# Side-chain replacements in a minibinder against Trichuris LAMTOR3

Target, the Ragulator complex protein LAMTOR3 from Trichuris: MSSVERLRKYVKEVAGRVEQVYEVIFTDRDGVPIFKCTVDSSVEMASLPPFLTTQAVALDQLAKIGVGNLKYVAFFYNQYQVVLIQYGVTHLTLIASAHANTSRLLDLGKDLFPLIQKFQSVAAHAANH

Starting minibinder, 69 residues: MEILNPRIWIAGEDGSEFYFRAKIEYDGDKTTLYISPASPDLERIILRHKGKSYEIEYLDSNRYRIRKI

Folding the sequences together gives this model.
Amino acid sequence: MSSVERLRKYVKEVAGRVEQVYEVIFTDRDGVPIFKCTVDSSVEMASLPPFLTTQAVALDQLAKIGVGNLKYVAFFYNQYQVVLIQYGVTHLTLIASAHANTSRLLDLGKDLFPLIQKFQSVAAHAANH
Amino acid sequence: MEILNPRIWIAGEDGSEFYFRAKIEYDGDKTTLYISPASPDLERIILRHKGKSYEIEYLDSNRYRIRKI
Repeated sequence: MSSVERLRKYVKEVAGRVEQVYEVIFTDRDGVPIFKCTVDSSVEMASLPPFLTTQAVALDQLAKIGVGNLKYVAFFYNQYQVVLIQYGVTHLTLIASAHANTSRLLDLGKDLFPLIQKFQSVAAHAANH
Repeated sequence: MEILNPRIWIAGEDGSEFYFRAKIEYDGDKTTLYISPASPDLERIILRHKGKSYEIEYLDSNRYRIRKI
């Protein structure tokens, strides 16, 4: 099993502890995907890709209202919620059902934090070579 | 053009939190965010940041200015 496949299995296991999570996406601060894991493939996400770029622009505008560094932001739509959690240069984006428990989604971000540190470590080693 | 009407919850690292309605417009190139108070009771929203207080002044339903109190 490749290291990418191990990573996907781990993310699916951790995210599966929270019902109704559809996707887990790690991006840079500009919304460019680093790693994406589909937790529930039965849900069509074809209409969602514009949201990543749109959410990044919306976050930039929201910073202008004086909150300083964002900790997290949640966008609630009729059928979906998008929870974005900022960890330094890496954003964690969770796409879930509108009925999912938002507090448990935020806790999932804490459970996935070791992966954030691993991504940052890998990026640092690659930059030194 | 795509139009999205989310409700948005924000938390800052300074402990500030607020909740409002928004309209997001995407024309294929640019994204524009409009915010408005969630209710008349929130026409004046006070943010607290590092021991200072700020008021959101709404210029119209789509624009705002932050003013230190």

The site combined a target strand, Lys71 to Phe76, with the helical surface from Phe51 to Ile65 and the loop between them. The binder's second strand paired with the target strand through backbone hydrogen bonds, while side chains from its sheet lay against the helical surface. All structures and outcomes here were predicted computationally, and none was tested experimentally.

Each design was made from the running best and compared with it. Replaced residues always belong to the binder.

## 1. Trp9 to Arg

Trp9, on the pairing strand, lay against target Tyr72 and hydrogen-bonded to it, while its backbone paired with target Ala74. Predicted affinity was about the same, and the starting design remained the running best. Arg9 lost the bond to Tyr72 but packed on that ring and on target Phe76, its long side chain apparently standing in for the indole.

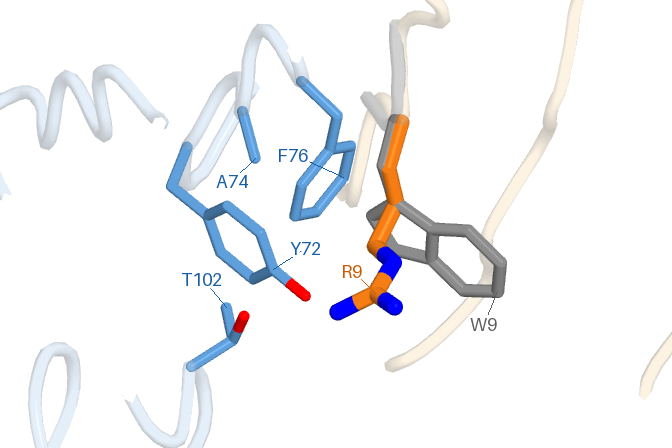
Trp9 to Arg near target Tyr72, Ala74 and Phe76, with the old side chain gray, the new one orange and target residues blue. Throughout, dashed lines are the polar contacts of just the one model drawn; a bond that most other predictions lack is treated as absent in the text.

## 2. Trp9 to Arg, Ala11 to Gly, Leu47 to Ala

Trp9 and Ala11 both rested on target Tyr72, and the Ala11 backbone paired with target Lys71 and Tyr72. Leu47, in the binder's helix, had no lasting target contact.

Computed binding went up, making this the running best. Gly11 kept the pairing, and binder Arg9 and Glu17 both hydrogen-bonded to Tyr72. Removing the methyl may have let the tyrosine settle between these polar partners, but Gly11 and Ala47 were not tried separately.

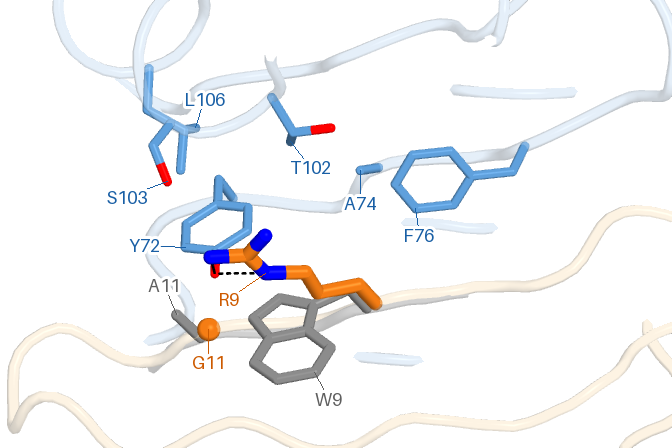
Trp9 to Arg and Ala11 to Gly beside target Tyr72, Ala74 and Phe76.

## 3. Leu4 to Ile, Ile24 to Leu

Leu4, in the first strand, touched target Phe51 and Tyr77; Ile24, in the third, touched target Thr54 and Phe75. Predicted binding was weaker. Ile4 kept only Tyr77, and Leu24 merely grazed target Ala58 and Tyr77. Both replacements preserved size and hydrophobicity, suggesting that branching mattered at one or both positions.

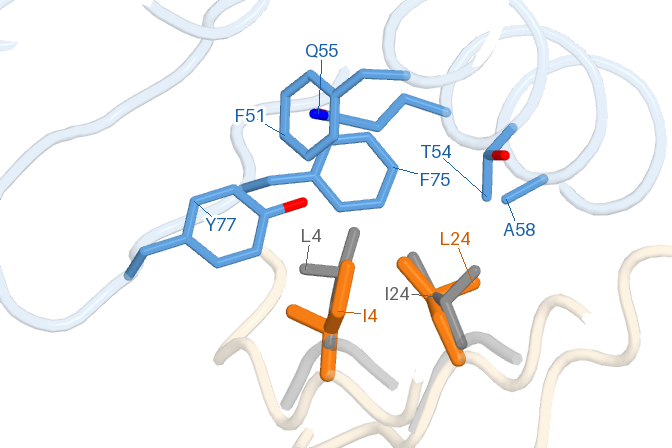
Leu4 to Ile and Ile24 to Leu among target Phe51, Thr54, Phe75 and Tyr77.

## 4. Pro6 to Glu, Arg7 to Lys, Leu42 to Ile

Pro6 sat in a loop against target Phe75 and Tyr77, and Arg7 packed and paired with target Phe76. Helix residue Leu42 had no regular target partner.

Computed binding went down sharply, and the binder could not be placed reliably. Trading a rigid proline for a charge beside aromatic rings was a plausible cause, though the replacements were not separated.

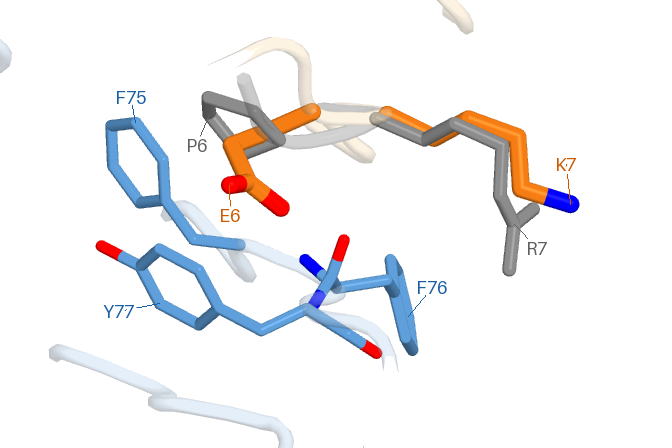
Pro6 to Glu and Arg7 to Lys by target Phe75, Phe76 and Tyr77.

## 5. Leu4 to Glu, Leu33 to Asn, Ile56 to Met

Leu4 contacted target Phe51 and Tyr77, and Leu33, in the fourth strand, contacted target Gln61 and Leu62. Ile56 had no persistent contact.

Predicted affinity was far lower. The binder shifted, and Glu4 hydrogen-bonded to target Asn78 but left Phe51. Asn33 only brushed target Val57 and Gln61, as Met56 did target Ile65. The new polar bonds probably could not repay the lost hydrophobic packing.

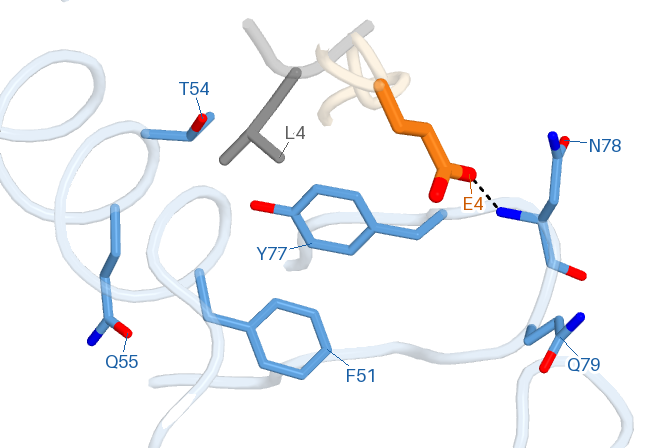
Leu4 to Glu near target Phe51, Tyr77 and Asn78.

## 6. Glu13 to Asp, Tyr64 to Phe

Loop residue Glu13 paired with the backbone of target Asn69 and lay against that residue and target Lys71. Binder Tyr64 made no steady contact. The design had weaker predicted binding. Asp13 kept the backbone bond but lost the packing on Asn69, and Phe64 scarcely reached target Gln61. The shorter acid or the missing hydroxyl could have been responsible.

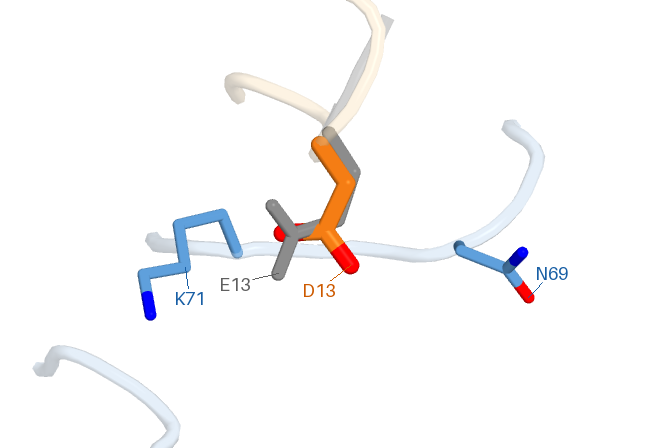
Glu13 to Asp beside target Asn69 and Lys71.

## 7. Lys68 to Gln

Lys68, near the binder's C-terminus, had no consistent contact with the target. Computed binding went down. Gln68 found no partner either, so the contacts left this result unexplained.

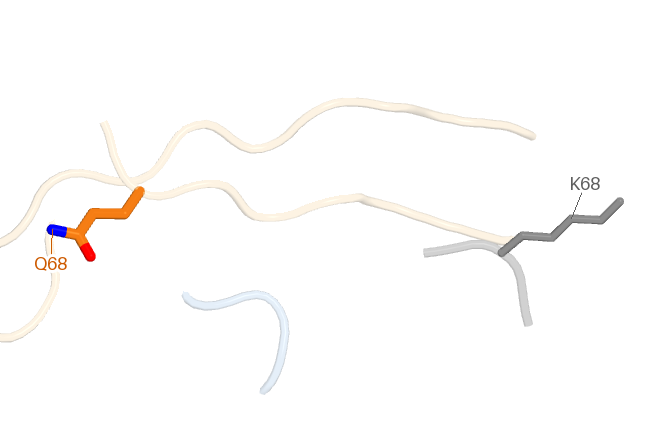
Lys68 to Gln, with the old binder overlaid on the new pose and no target residue near enough to draw.

## 8. Gly12 to Ala

Gly12, at the end of the pairing strand, lightly touched target Asn69, Leu70 and Lys71. Predicted affinity hardly moved, and glycine was retained. Ala12 added a faint contact with target Val67; a methyl seemed to fit without contributing much.

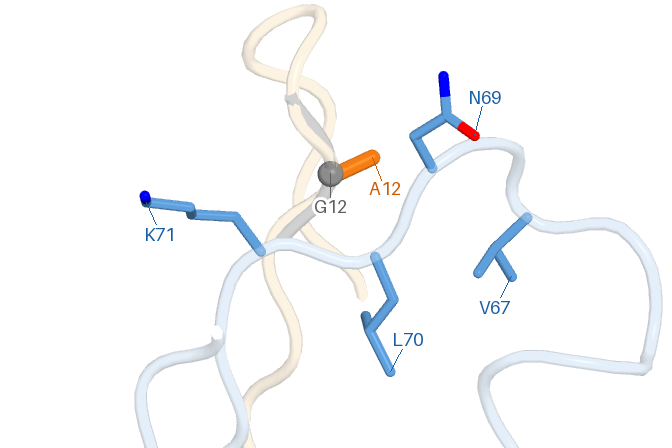
Gly12 to Ala facing target Val67, Asn69, Leu70 and Lys71.

## 9. Glu17 to Gln, Glu57 to Arg

Glu17, in the third strand, hydrogen-bonded to target Tyr72, whereas Glu57 had no stable target contact. Predicted binding came out weaker. Gln17 kept the bond, Arg57 gained no partner, and binder Phe20 lost target Leu62. A neutral amide may have held the tyrosine less firmly, but the charge reversal at 57 could also have mattered.

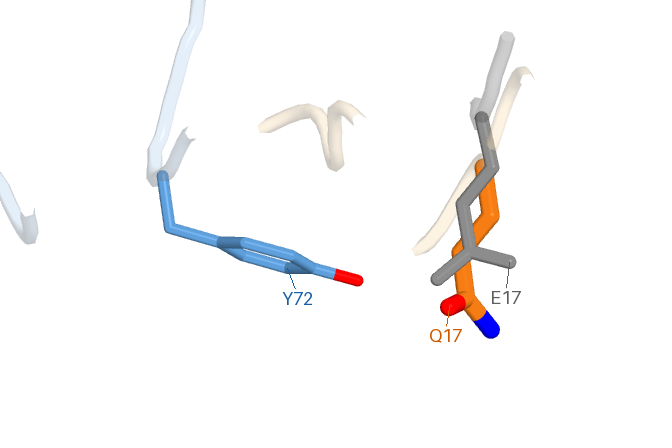
Glu17 to Gln next to target Tyr72.

## 10. Gly12 to Ala, Ile69 to Asp

Gly12 skimmed target residues Asn69 to Lys71, and the binder's terminal Ile69 had no lasting contact. Predicted affinity was higher, and this became the running best.

Asp69 formed a salt bridge with target Lys64, as did binder Glu55, while binder His49 met target Gly66. Since Ala12 alone had made little difference, the gain probably came from placing an acid near the lysine.

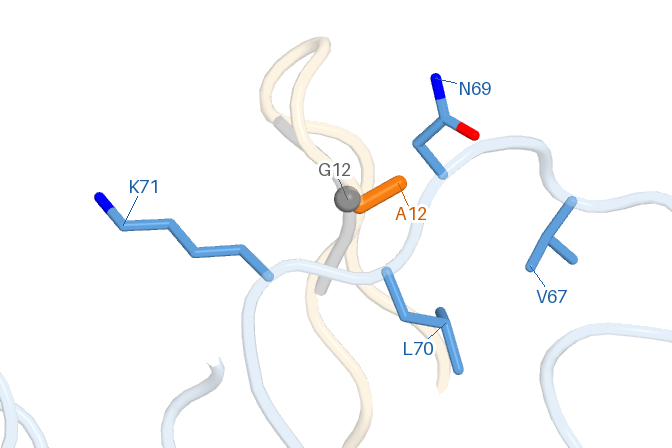
Gly12 to Ala alongside target Val67, Asn69, Leu70 and Lys71.

## 11. Ala12 to Tyr

Ala12 made light contact with target Val67 and Asn69 to Lys71. With tyrosine, computed binding went down. The ring packed on target Val67 and Leu70, but binder Ile10 and Phe18 lost Val67, and binder Ile8 lost target Leu62. A space that accepted glycine or alanine apparently held a ring only at its neighbors' expense.

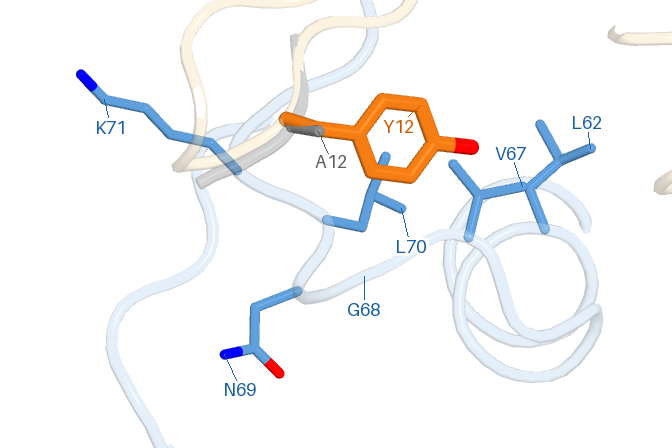
Ala12 to Tyr among target Leu62, Val67 and Leu70.

## 12. Pro6 to Val, Tyr26 to Phe, Ile35 to Val

Pro6 rested on target Phe75 and Tyr77. In the sheet, Tyr26 grazed target Pro50 and Thr54, and Ile35 grazed target Leu62 and Ile65.

Predicted binding was much weaker. Val6 added target Phe76 and Phe26 packed on Thr54, but Val35 lost contact. Binder Leu33 also lost target Gln61, and binder Glu55 its bridge to target Lys64. As in design 4, removing proline accompanied a large drop, hinting that its rigidity mattered, although neither design isolated it.

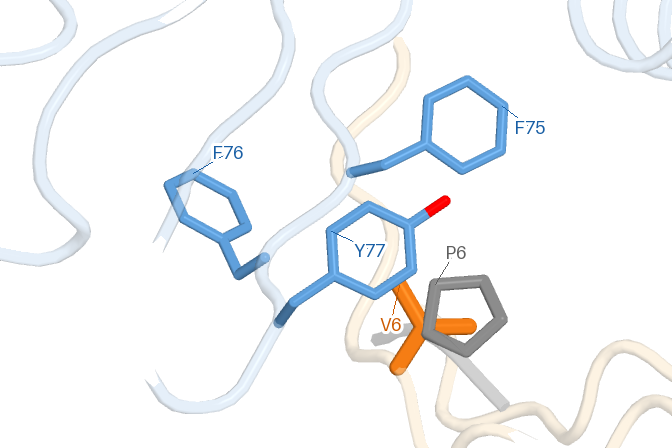
Pro6 to Val against target Phe75, Phe76 and Tyr77.

## 13. Phe20 to Met

Phe20, in the third strand, packed against target Leu62. Computed binding went up, and the methionine design took over as the running best. Met20 touched the same leucine, so the contacts offered no clear explanation. A flexible hydrophobic chain may have fitted there more easily than a rigid ring.

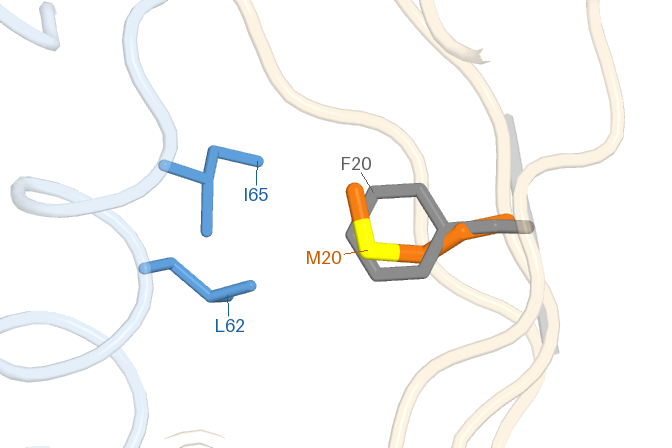
Phe20 to Met near target Leu62 and Ile65.

## 14. Thr31 to Gln

Thr31, in the fourth strand, touched target Val57 and hydrogen-bonded through its backbone to target Gln61. Predicted binding was stronger, giving a new running best.

Gln31 kept those contacts, packed on target Thr54, and added hydrogen bonds to the Thr54 backbone and to Gln61. Its longer reach and terminal amide seemed suited to this partly polar stretch of helix. Binder Leu42 and His49 also engaged target Ile65, while binder Ile24 lost target Phe75.

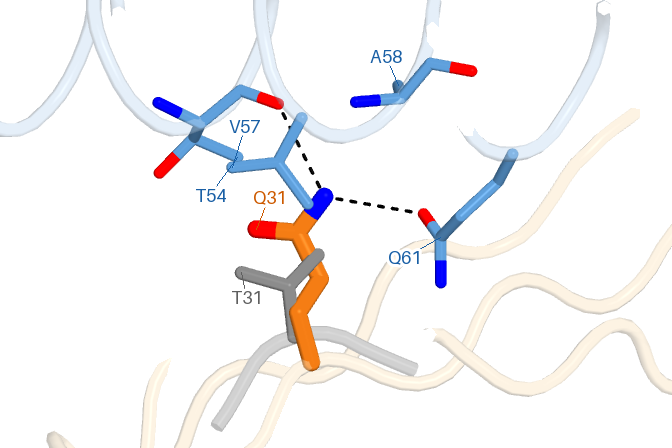
Thr31 to Gln along target Thr54, Val57, Ala58 and Gln61.

## 15. Leu4 to Met, Leu33 to Trp

Leu4 lay against target Phe51 and Tyr77, and Leu33 against target Gln61 and Leu62. Predicted affinity was much lower. Met4 kept both partners, but the binder shifted, Trp33 landed on target Phe51 and Thr54, and binder Gln31 lost Thr54. The indole was probably too bulky for the leucine's place, though it was not tried alone.

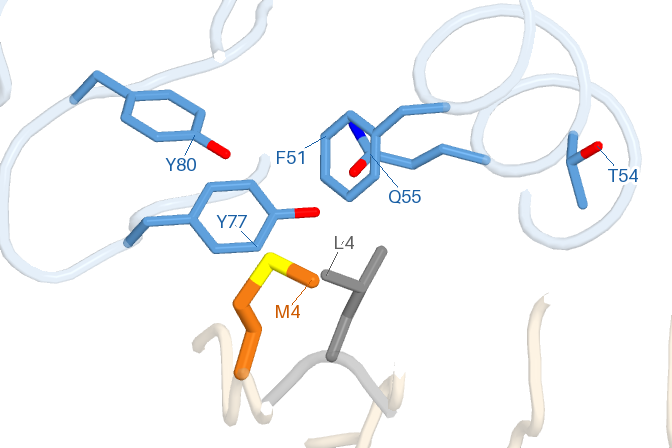
Leu4 to Met by target Phe51 and Tyr77.

## 16. Arg7 to Lys

Arg7 paired with the backbone of target Phe76 and also packed against it. Computed binding was essentially unchanged, and arginine stayed. Lys7 kept the pairing without the packing, suggesting that the backbone mattered most here and that the other replacements drove the drop in design 4.

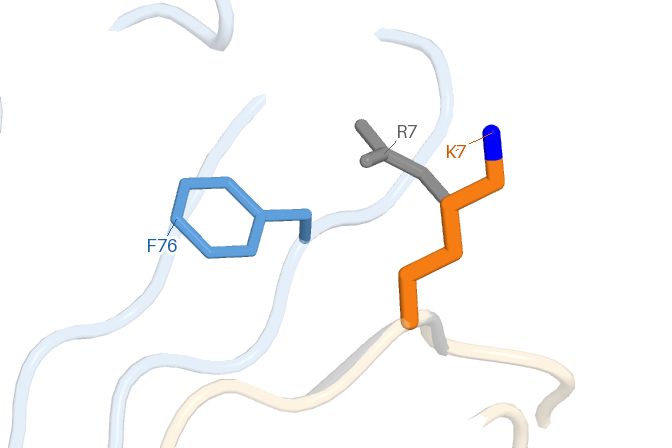
Arg7 to Lys beside target Phe76.

## 17. Tyr54 to Pro

Binder Tyr54 sat in a loop without a regular target partner. Predicted affinity stayed level, so the replacement was not carried forward. Pro54 also stayed clear of the target, which probably explained the tolerance.

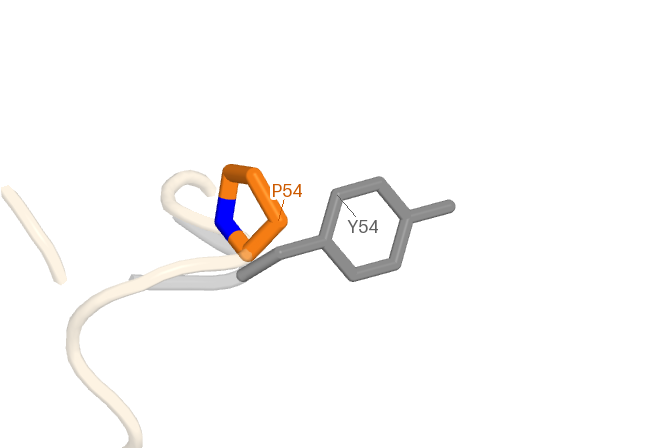
Tyr54 to Pro, with no target residue close enough to show.

## 18. Leu33 to Met, His49 to Val

Leu33 contacted target Gln61 and Leu62, while His49, in the binder's helix, hydrogen-bonded to the backbone of target Ile65. Computed binding went down.

Met33 kept both partners and added target Ala58. Val49 packed on Ile65 but had no side-chain group for hydrogen bonding, and binder Ile35 lost Ile65. The missing bond or a poorer fit at 33 could have explained the decline.

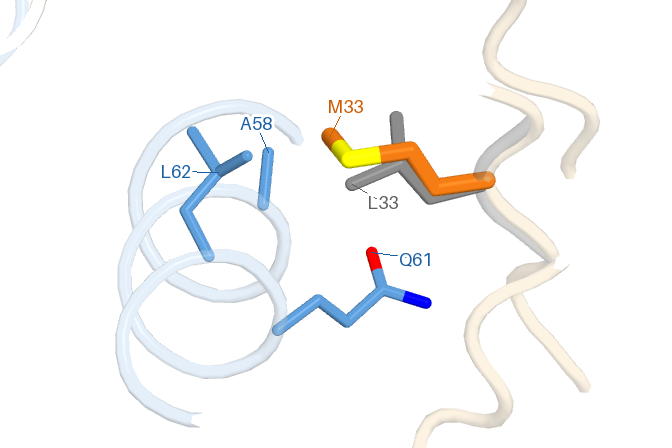
Leu33 to Met near target Ala58, Gln61 and Leu62.

## The overall best and what the target favored

Design 14 was the overall best, with a confidently modelled interface and far stronger predicted binding than the start. It carried Arg9, Gly11, Ala12, Met20, Gln31, Ala47 and Asp69.

Final sequence: MEILNPRIRIGAEDGSEFYMRAKIEYDGDKQTLYISPASPDLERIIARHKGKSYEIEYLDSNRYRIRKD

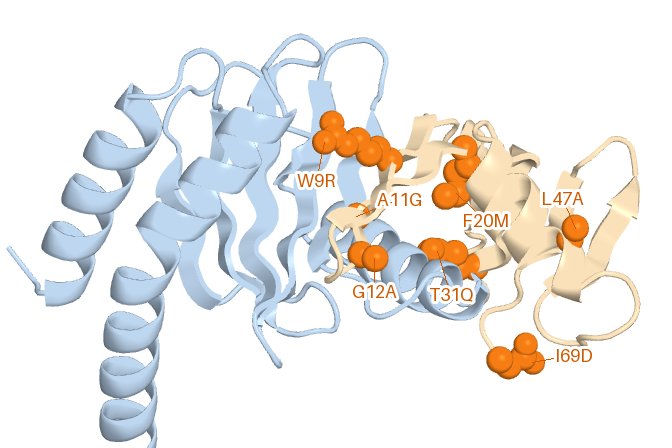
The whole final complex, with the target pale blue, the binder pale orange and side chains that differ from the start as orange spheres.

The predictions favored a binder whose backbone at 7, 9, 11 and 13 paired with the target from Asn69 to Phe76. Around target Tyr72, the preferred combination was polar Arg9 and Glu17 with Gly11 leaving room. Position 12 suited a small residue.

Hydrophobic binder residues carried the packing: Leu4 and Pro6 at the target's Phe51, Phe75 and Tyr77; Ile8, Met20 and Leu33 on its Leu62; Ile10 and Phe18 on its Val67; and Ile35, Leu42 and Ile46 on its Ile65. Along the target helix, the predictions favored an amide at binder position 31 that reached target Thr54 and Gln61, and probably a hydrogen-bond donor at 49. An acid at 69, near target Lys64, also appeared helpful, although its salt bridge did not persist in the final model.

The predictions argued against a large ring at 12. More tentatively, because these replacements came in groups, they argued against losing Pro6, changing Leu4, or putting a polar or bulky residue in place of Leu33.